# An antibody Fv against a heavy-metal-associated domain

The target, a heavy-metal-associated domain-containing protein from Chitinibacteraceae: MYSLKVTQIGCGSCVAKINNALKALDGSAEIAIDRLAGIIQVKSDAALDEIRMKLNQIGYPTTVV

The starting Fv: VH: QVQLVQSGAEVKKPGASVKVSCKASGYTFTNVVIHWVRQAPGQGLEWMGWINLNKDATNFAQIFQGRVTLTRDTSISTAYMDLNRLKSDDTAVYYCARYFIILGPRGYVLEVVWGAGTTVTVSS VL: DIQMTQSPSSLSASVGDRVTITCQASQDIGDLFNWYQQQPGKAPKLLIYDADNLQTGVPSRFSGSGSGTDFTFTISSLQPEDIGTYYCQQDYTHLTFGGGTKLEIK

Structure prediction before any mutation:
Amino acid sequence: MYSLKVTQIGCGSCVAKINNALKALDGSAEIAIDRLAGIIQVKSDAALDEIRMKLNQIGYPTTVV
Amino acid sequence: QVQLVQSGAEVKKPGASVKVSCKASGYTFTNVVIHWVRQAPGQGLEWMGWINLNKDATNFAQIFQGRVTLTRDTSISTAYMDLNRLKSDDTAVYYCARYFIILGPRGYVLEVVWGAGTTVTVSS
Amino acid sequence: DIQMTQSPSSLSASVGDRVTITCQASQDIGDLFNWYQQQPGKAPKLLIYDADNLQTGVPSRFSGSGSGTDFTFTISSLQPEDIGTYYCQQDYTHLTFGGGTKLEIK
């Protein structure tokens, strides 16, 4: 289980991009997002560094929280 | 089965403080953010702020800065809203709520869970 | 903060009527906009999220539309259980609610 902070997730298509990217790493990943707080929670067997790199590639650099 | 259980009604005098609790349970994710919203009698909904239950992080509506304190006890998954220097127009129902997006195979869902509310009455 | 201007403030309609409620944001908020129903003594209930997505368990007679600054909520055929106060709400930054629309049955 990982918790990641991003600056802002400002649209419905932004949520879809995050979902598609993380599901590409782990098709069984469970993802929850608090858009207002800018928090992405991921339950996945994928490595944290892989998840963070993927999110950065699609424009969402993260910090671990 | 996410649930938010709030403390009971309070009656206060002007100038006093009130502390409302909100206990969270039934979560599958470890990082929980609790929002606070109040509603004066016959009025609309007014957002007050949020607190992260797992990390010491908060954000407040500008009109409540300096009067509201949001705290937490992580060991019992409980958020607290403390409002000081109470005035009669602080009479309201105080709700805690959780807003989050769950991603699934067919898209996403916004899940909103509200506590039942805590009535705070401020009267002379 | 973003101001939400909701119209009308009250509405009286008959069972079976089409009901329309509007809300205007003070700035462009995209589709980060929700509709709630509140009955007396209860917490608000989410009906529509992100402008046009129907929440699970909400009847299909409820719908929403709009983007940017202008948003519309519709009940296609009013039912007796739909009485209550309806609130629009943005979640682009903070959580700002409209003033509410009290819906009554004639």

VH CDR3 lay along the target's Glu30–Asp34 strand, making backbone hydrogen bonds to Ile31 and Ile33 and reaching helical Val15 and Asn19. VH CDR1 covered the neighbouring sheet, while VL met the loops bearing Cys11, Arg35 and Leu36.

Antibody residues are numbered sequentially within each chain and labelled VH or VL; unlabelled residues are the target's. All structures and effects on binding were computational predictions, not measurements.

## 1. VH Phe100 and VL Leu95

VH p.Phe100Tyr with VL p.Leu95Met left predicted binding about unchanged. The tyrosine rested on Ala32 and Asp34, where phenylalanine had only grazed the strand, and methionine preserved the hydrophobic contact with Leu36. The starting design remained the running best.

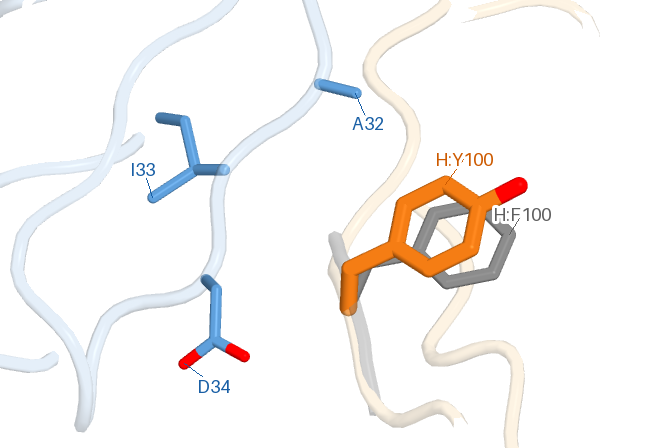
VH p.Phe100Tyr beside Ala32, Ile33 and Asp34, with the old side chain gray, the new one orange and target residues blue. These views use one predicted model apiece and draw its polar contacts as dashes; only those that persist from model to model count as bonds in the text.

## 2. VH Phe29, Lys55 and Ile102

Combining VH p.Phe29Met, p.Lys55Trp and p.Ile102Phe gave a poorer predicted binder, which could not be placed reliably. VH Phe29 had covered Met1, Glu30, Ile31, Ala32 and Gln41, far more than the other two residues touched, making its loss a plausible cause.

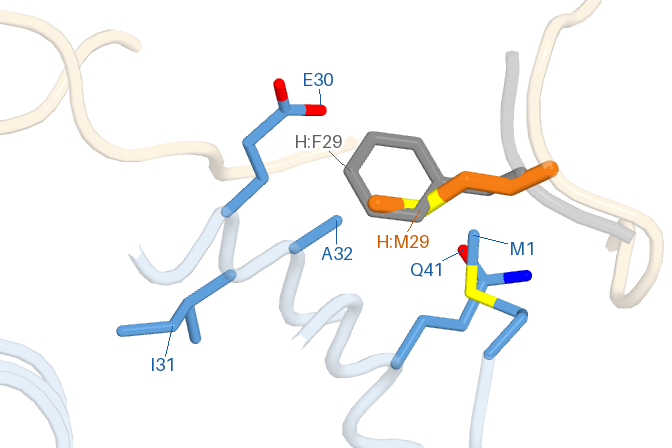
VH p.Phe29Met with Met1, Glu30, Ile31, Ala32 and Gln41.

## 3. VH Ile101, Ile102 and Gly104

The predicted effect of VH p.Ile101Asp, p.Ile102Trp and p.Gly104Gln was strongly negative, and the binding mode became uncertain. VH Ile101 had nestled against Val15, Ile33 and Arg35. Burying a carboxylate beside those hydrophobic residues was probably costly, though the two bulkier replacements may also have disturbed the loop.

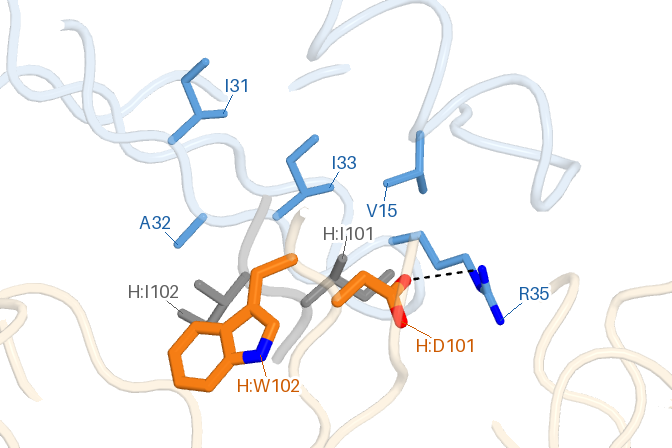
VH p.Ile101Asp and p.Ile102Trp with Val15, Ile31, Ala32, Ile33 and Arg35.

## 4. VH Tyr99 and VL Leu32

VH p.Tyr99Met and VL p.Leu32Ala made little predicted difference. Either residue at VH 99 only brushed Asp34. The alanine gave up the leucine's packing against Gly10, Cys11 and Arg35, suggesting that those contacts were dispensable.

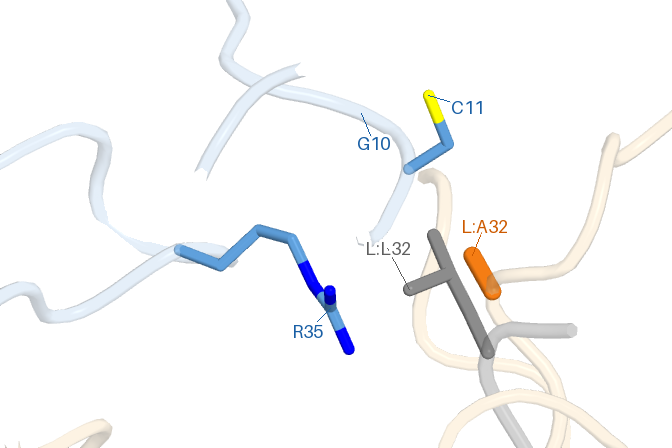
VL p.Leu32Ala near Gly10, Cys11 and Arg35.

## 5. VH Lys55 and Tyr99

With VH p.Lys55Ser and p.Tyr99Met, predicted binding again held level. Serine scarcely reached Val65, on which the lysine had leaned, and methionine stayed marginal to Asp34. The C-terminal contact apparently mattered little.

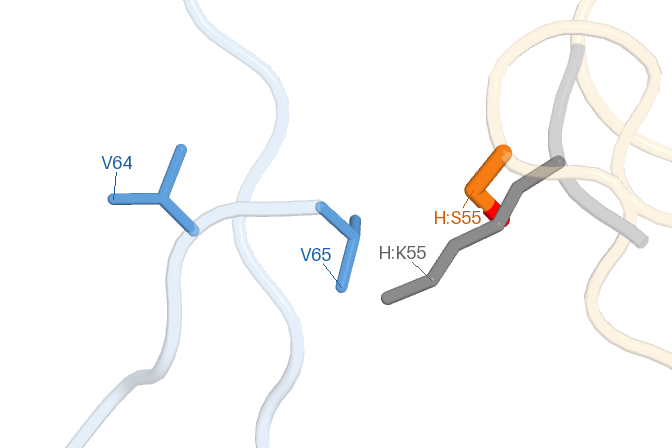
VH p.Lys55Ser near Val64 and Val65.

## 6. VL Asp91 and Leu95

The mutant carrying VL p.Asp91Tyr and p.Leu95Arg was a much poorer predicted binder, with no dependable placement. It removed a salt bridge to Arg35 and put a positive charge where leucine had met Leu36. Either could have hurt, and this pair could not separate them.

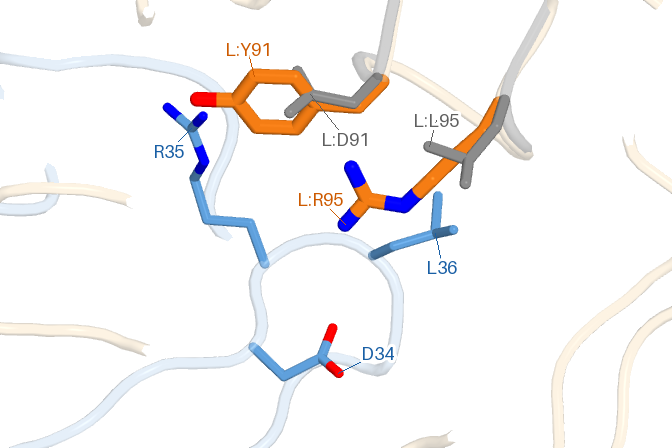
VL p.Asp91Tyr and p.Leu95Arg laid onto the earlier design's pose, with Asp34, Arg35 and Leu36.

## 7. VH Ile101 and VL Tyr92

VH p.Ile101Leu with VL p.Tyr92Asp produced a better predicted binder, which became the running best. Leucine kept the packing on Val15, Ile33 and Arg35 and the backbone bond to Ile33. The aspartate, like the tyrosine, merely skimmed Leu36. These nearly unchanged contacts did not explain the gain.

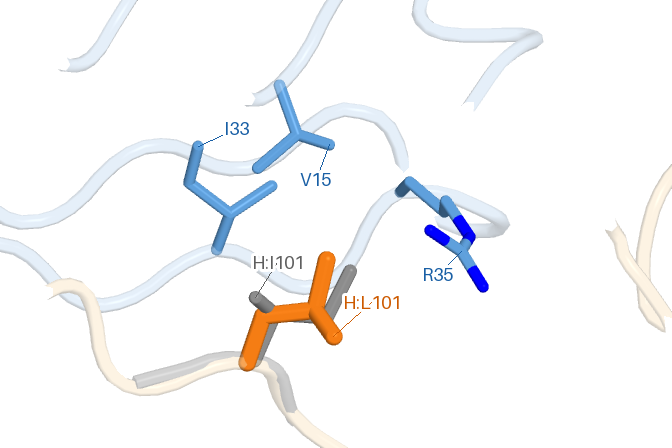
VH p.Ile101Leu with Val15, Ile33 and Arg35.

## 8. VH Val33, VH Leu103 and VL Asp50

For VH p.Val33Thr, VH p.Leu103Phe and VL p.Asp50Asn, the predicted effect was negative. Threonine traded packing on Asp34 and Ala37 for a hydrogen bond to Asp34, and phenylalanine kept the leucine's partners. The neutral asparagine, however, lost the salt bridge to Arg35. VH Leu101 also left Arg35 and VH Gly104 lost its bond to Asn19, losses that new contacts on the sheet apparently did not repay.

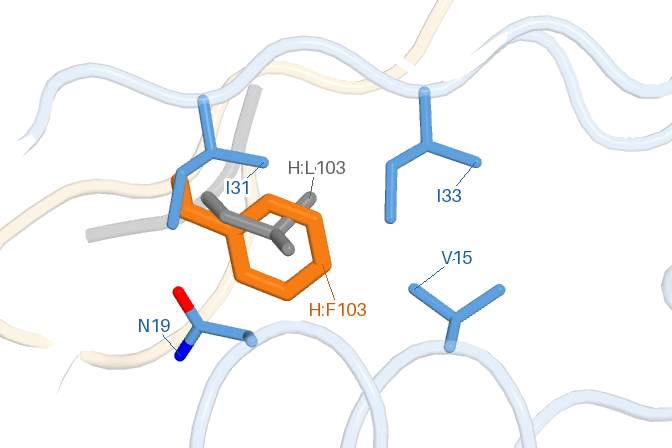
VH p.Leu103Phe with Val15, Asn19, Ile31 and Ile33.

## 9. VH Phe29 and Leu103

Pairing VH p.Phe29Arg with p.Leu103Phe gave a far poorer predicted binder. Arginine retained only Ala32 from the aromatic ring's broad footprint, and VH Asn31 lost its backbone bond to Gln41. VH Phe103 again kept its contacts, but VH Leu101 stopped packing on Ile33 and Arg35, so the larger ring may have displaced its neighbour.

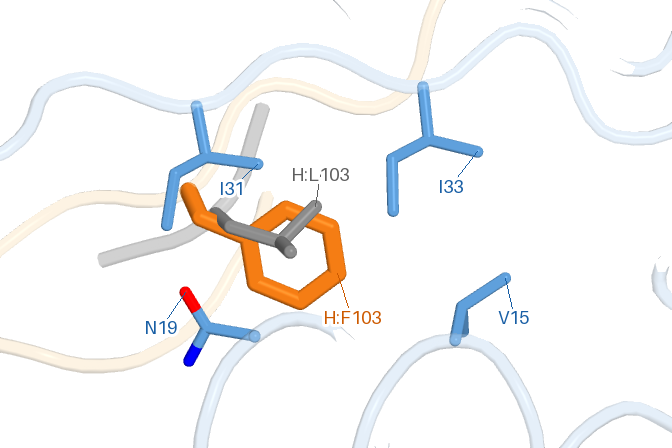
VH p.Leu103Phe amid Val15, Asn19, Ile31 and Ile33.

## 10. VH Val33, Phe100 and Leu101

VH p.Val33Lys, p.Phe100Met and p.Leu101Ile had a strongly negative predicted effect, leaving no trustworthy complex. Isoleucine had already been accommodated at VH 101, so suspicion fell more on the long, charged lysine, which replaced a compact valine against Asp34 and Ala37.

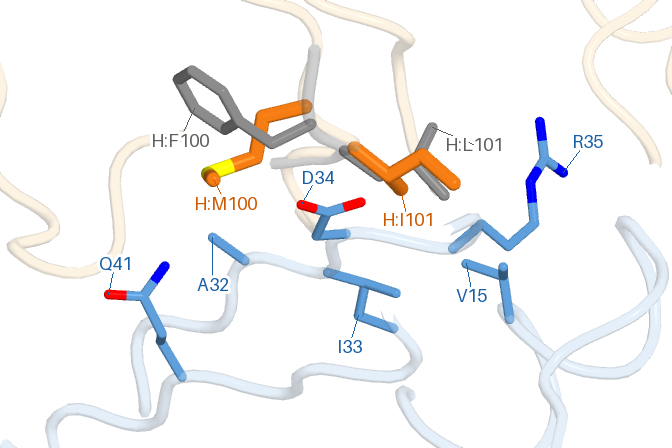
VH p.Leu101Ile and p.Phe100Met with Val15, Ala32, Ile33, Asp34, Arg35 and Gln41.

## 11. VH Phe29, Asn31 and Val33

Together, VH p.Phe29Gln, p.Asn31Val and p.Val33Trp made a much poorer predicted binder whose orientation was unresolved. The edits removed the aromatic cover over the sheet and the asparagine's hydrogen bond to Ser3, and added bulk beside Asp34. Any of these could have unseated CDR1.

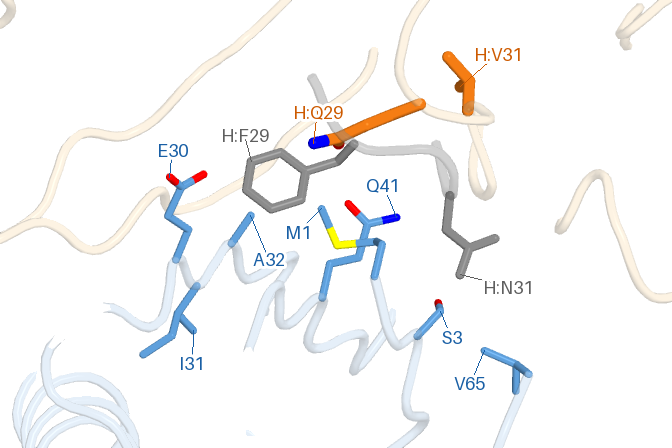
VH p.Phe29Gln and p.Asn31Val with Met1, Ser3, Glu30, Ile31, Ala32, Gln41 and Val65.

## 12. VH Leu101 and VL Asp31

The predicted effect of VH p.Leu101Ser with VL p.Asp31Asn was sharply negative, and no convincing pose emerged. VL Asp31 had hardly touched Gly12, so the likelier cause was the small, polar serine leaving Val15 and Ile33 uncovered, consistent with mutant 3.

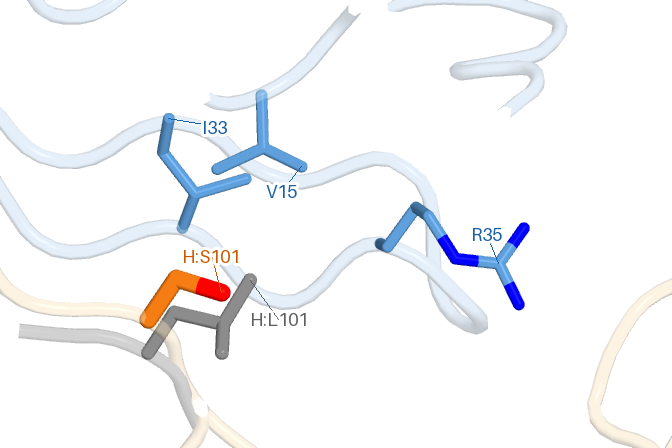
VH p.Leu101Ser with Val15, Ile33 and Arg35.

## 13. VH Ala57 and Phe100

VH p.Ala57Glu and p.Phe100Leu yielded a far better predicted binder, the new running best. Leucine settled onto Ala32, Ile33 and Asp34, which phenylalanine had only grazed. Glutamate brought a complementary charge just within reach of Lys5, where alanine had made no lasting contact. Closer fit and electrostatics may both have helped.

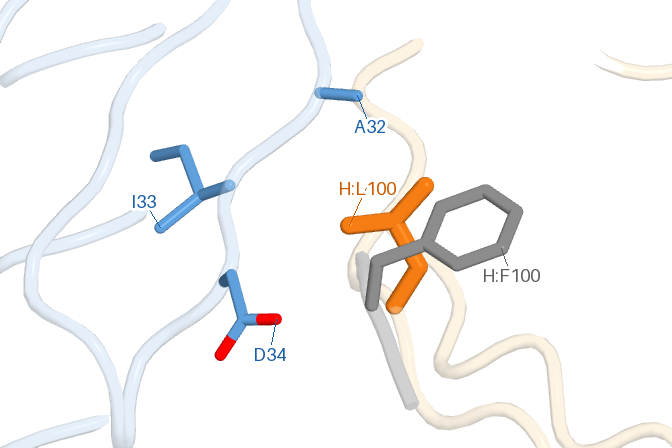
VH p.Phe100Leu with Ala32, Ile33 and Asp34.

## 14. VH Tyr99, VL Gly30 and VL His94

Adding VH p.Tyr99Met, VL p.Gly30Ser and VL p.His94Gln had a positive predicted effect, and this mutant became the running best. Serine newly brushed Cys11, while the other two positions stayed marginal to Asp34 and Leu36. Such faint contacts offered no clear explanation, and the methionine had brought no evident gain in mutants 4 and 5.

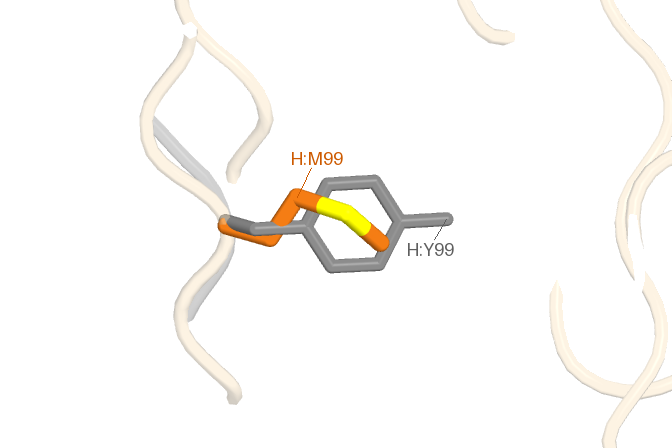
VH p.Tyr99Met, with no target residue close enough to be drawn.

## 15. VH Lys55 and VL Asp91

VH p.Lys55Thr with VL p.Asp91Tyr was roughly neutral for predicted binding. VH 55 remained peripheral to Val65. Tyrosine replaced the salt bridge with packing against Arg35, while VL Leu32 lost Gly10 and Cys11. This tolerance pointed to VL p.Leu95Arg as the likelier problem in mutant 6, although the backgrounds differed.

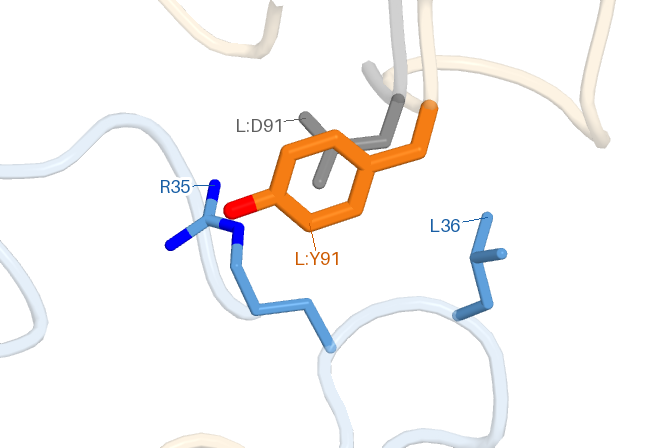
VL p.Asp91Tyr beside Arg35 and Leu36.

## 16. VH Ile102, VH Pro105 and VL Thr93

Predicted binding hardly moved with VH p.Ile102Met, VH p.Pro105Asp and VL p.Thr93Ser. The aspartate formed a salt bridge to Lys23, but VH Gly104 lost its backbone bond to that residue, perhaps an even trade. The methionine and serine stayed as marginal as their predecessors.

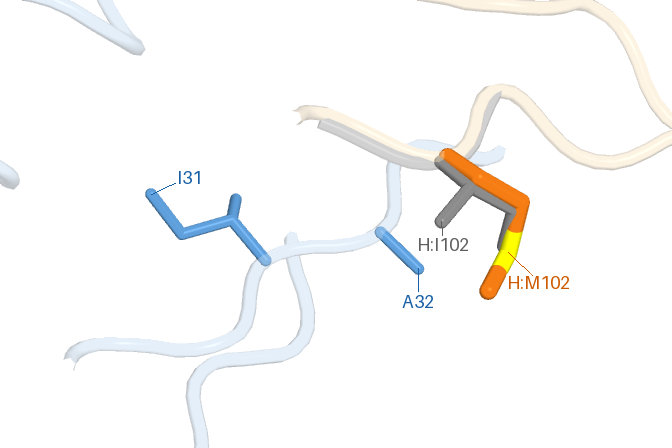
VH p.Ile102Met near Ile31 and Ala32.

## 17. VH Phe29 and VL Leu32

VH p.Phe29Ile with VL p.Leu32Asp was a poorer predicted binder. Isoleucine kept only Gln41 of the ring's partners. Aspartate gained a salt bridge to Arg35 but let go of Gly10 and Cys11. Since alanine had been tolerated at VL 32, the lost aromatic packing seemed the likelier cause.

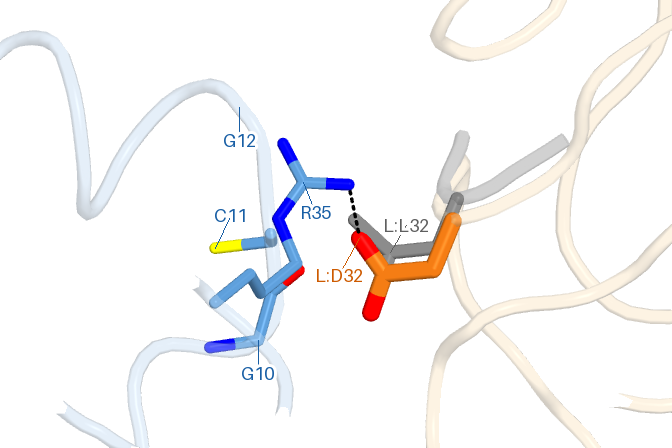
VL p.Leu32Asp with Gly10, Cys11, Gly12 and Arg35.

## The overall best and what the target wants

Mutant 14 was the overall best, a far better predicted binder than the start, with a confidently modelled interface. It carried VH p.Ala57Glu, p.Tyr99Met, p.Phe100Leu and p.Ile101Leu, plus VL p.Gly30Ser, p.Tyr92Asp and p.His94Gln.

Its sequence: VH: QVQLVQSGAEVKKPGASVKVSCKASGYTFTNVVIHWVRQAPGQGLEWMGWINLNKDETNFAQIFQGRVTLTRDTSISTAYMDLNRLKSDDTAVYYCARMLLILGPRGYVLEVVWGAGTTVTVSS VL: DIQMTQSPSSLSASVGDRVTITCQASQDISDLFNWYQQQPGKAPKLLIYDADNLQTGVPSRFSGSGSGTDFTFTISSLQPEDIGTYYCQQDDTQLTFGGGTKLEIK

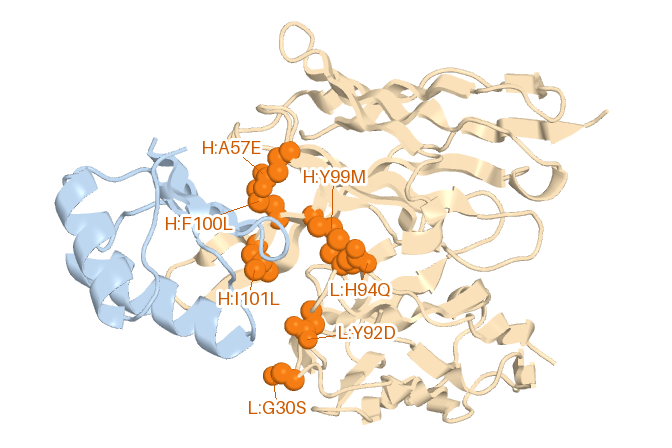
The whole final complex, with the target pale blue, the binder pale orange and side chains that differ from the start as orange spheres.

The predictions favored a VH CDR3 bonded through its backbone to Ile31 and Ile33, with leucines at VH 100, 101 and 103 covering the strand and the adjoining Val15. They also favored an aromatic VH Phe29 across the sheet, a compact VH Val33, and a hydrophobic VL 95 against Leu36. Acidic partners suited the basic residues: VH Glu57 formed a salt bridge with Lys5 in the final model, and VL Asp50 and Asp91 held Arg35, though VL 91 also accepted tyrosine.

The predictions argued against polar residues at VH 101, phenylalanine at VH 103, replacing VH Phe29, bulk at VH 33, arginine at VL 95 and neutralizing VL Asp50. Added salt bridges brought no predicted gain when other contacts were lost alongside them. Because edits always came in groups, each of these preferences remained an inference.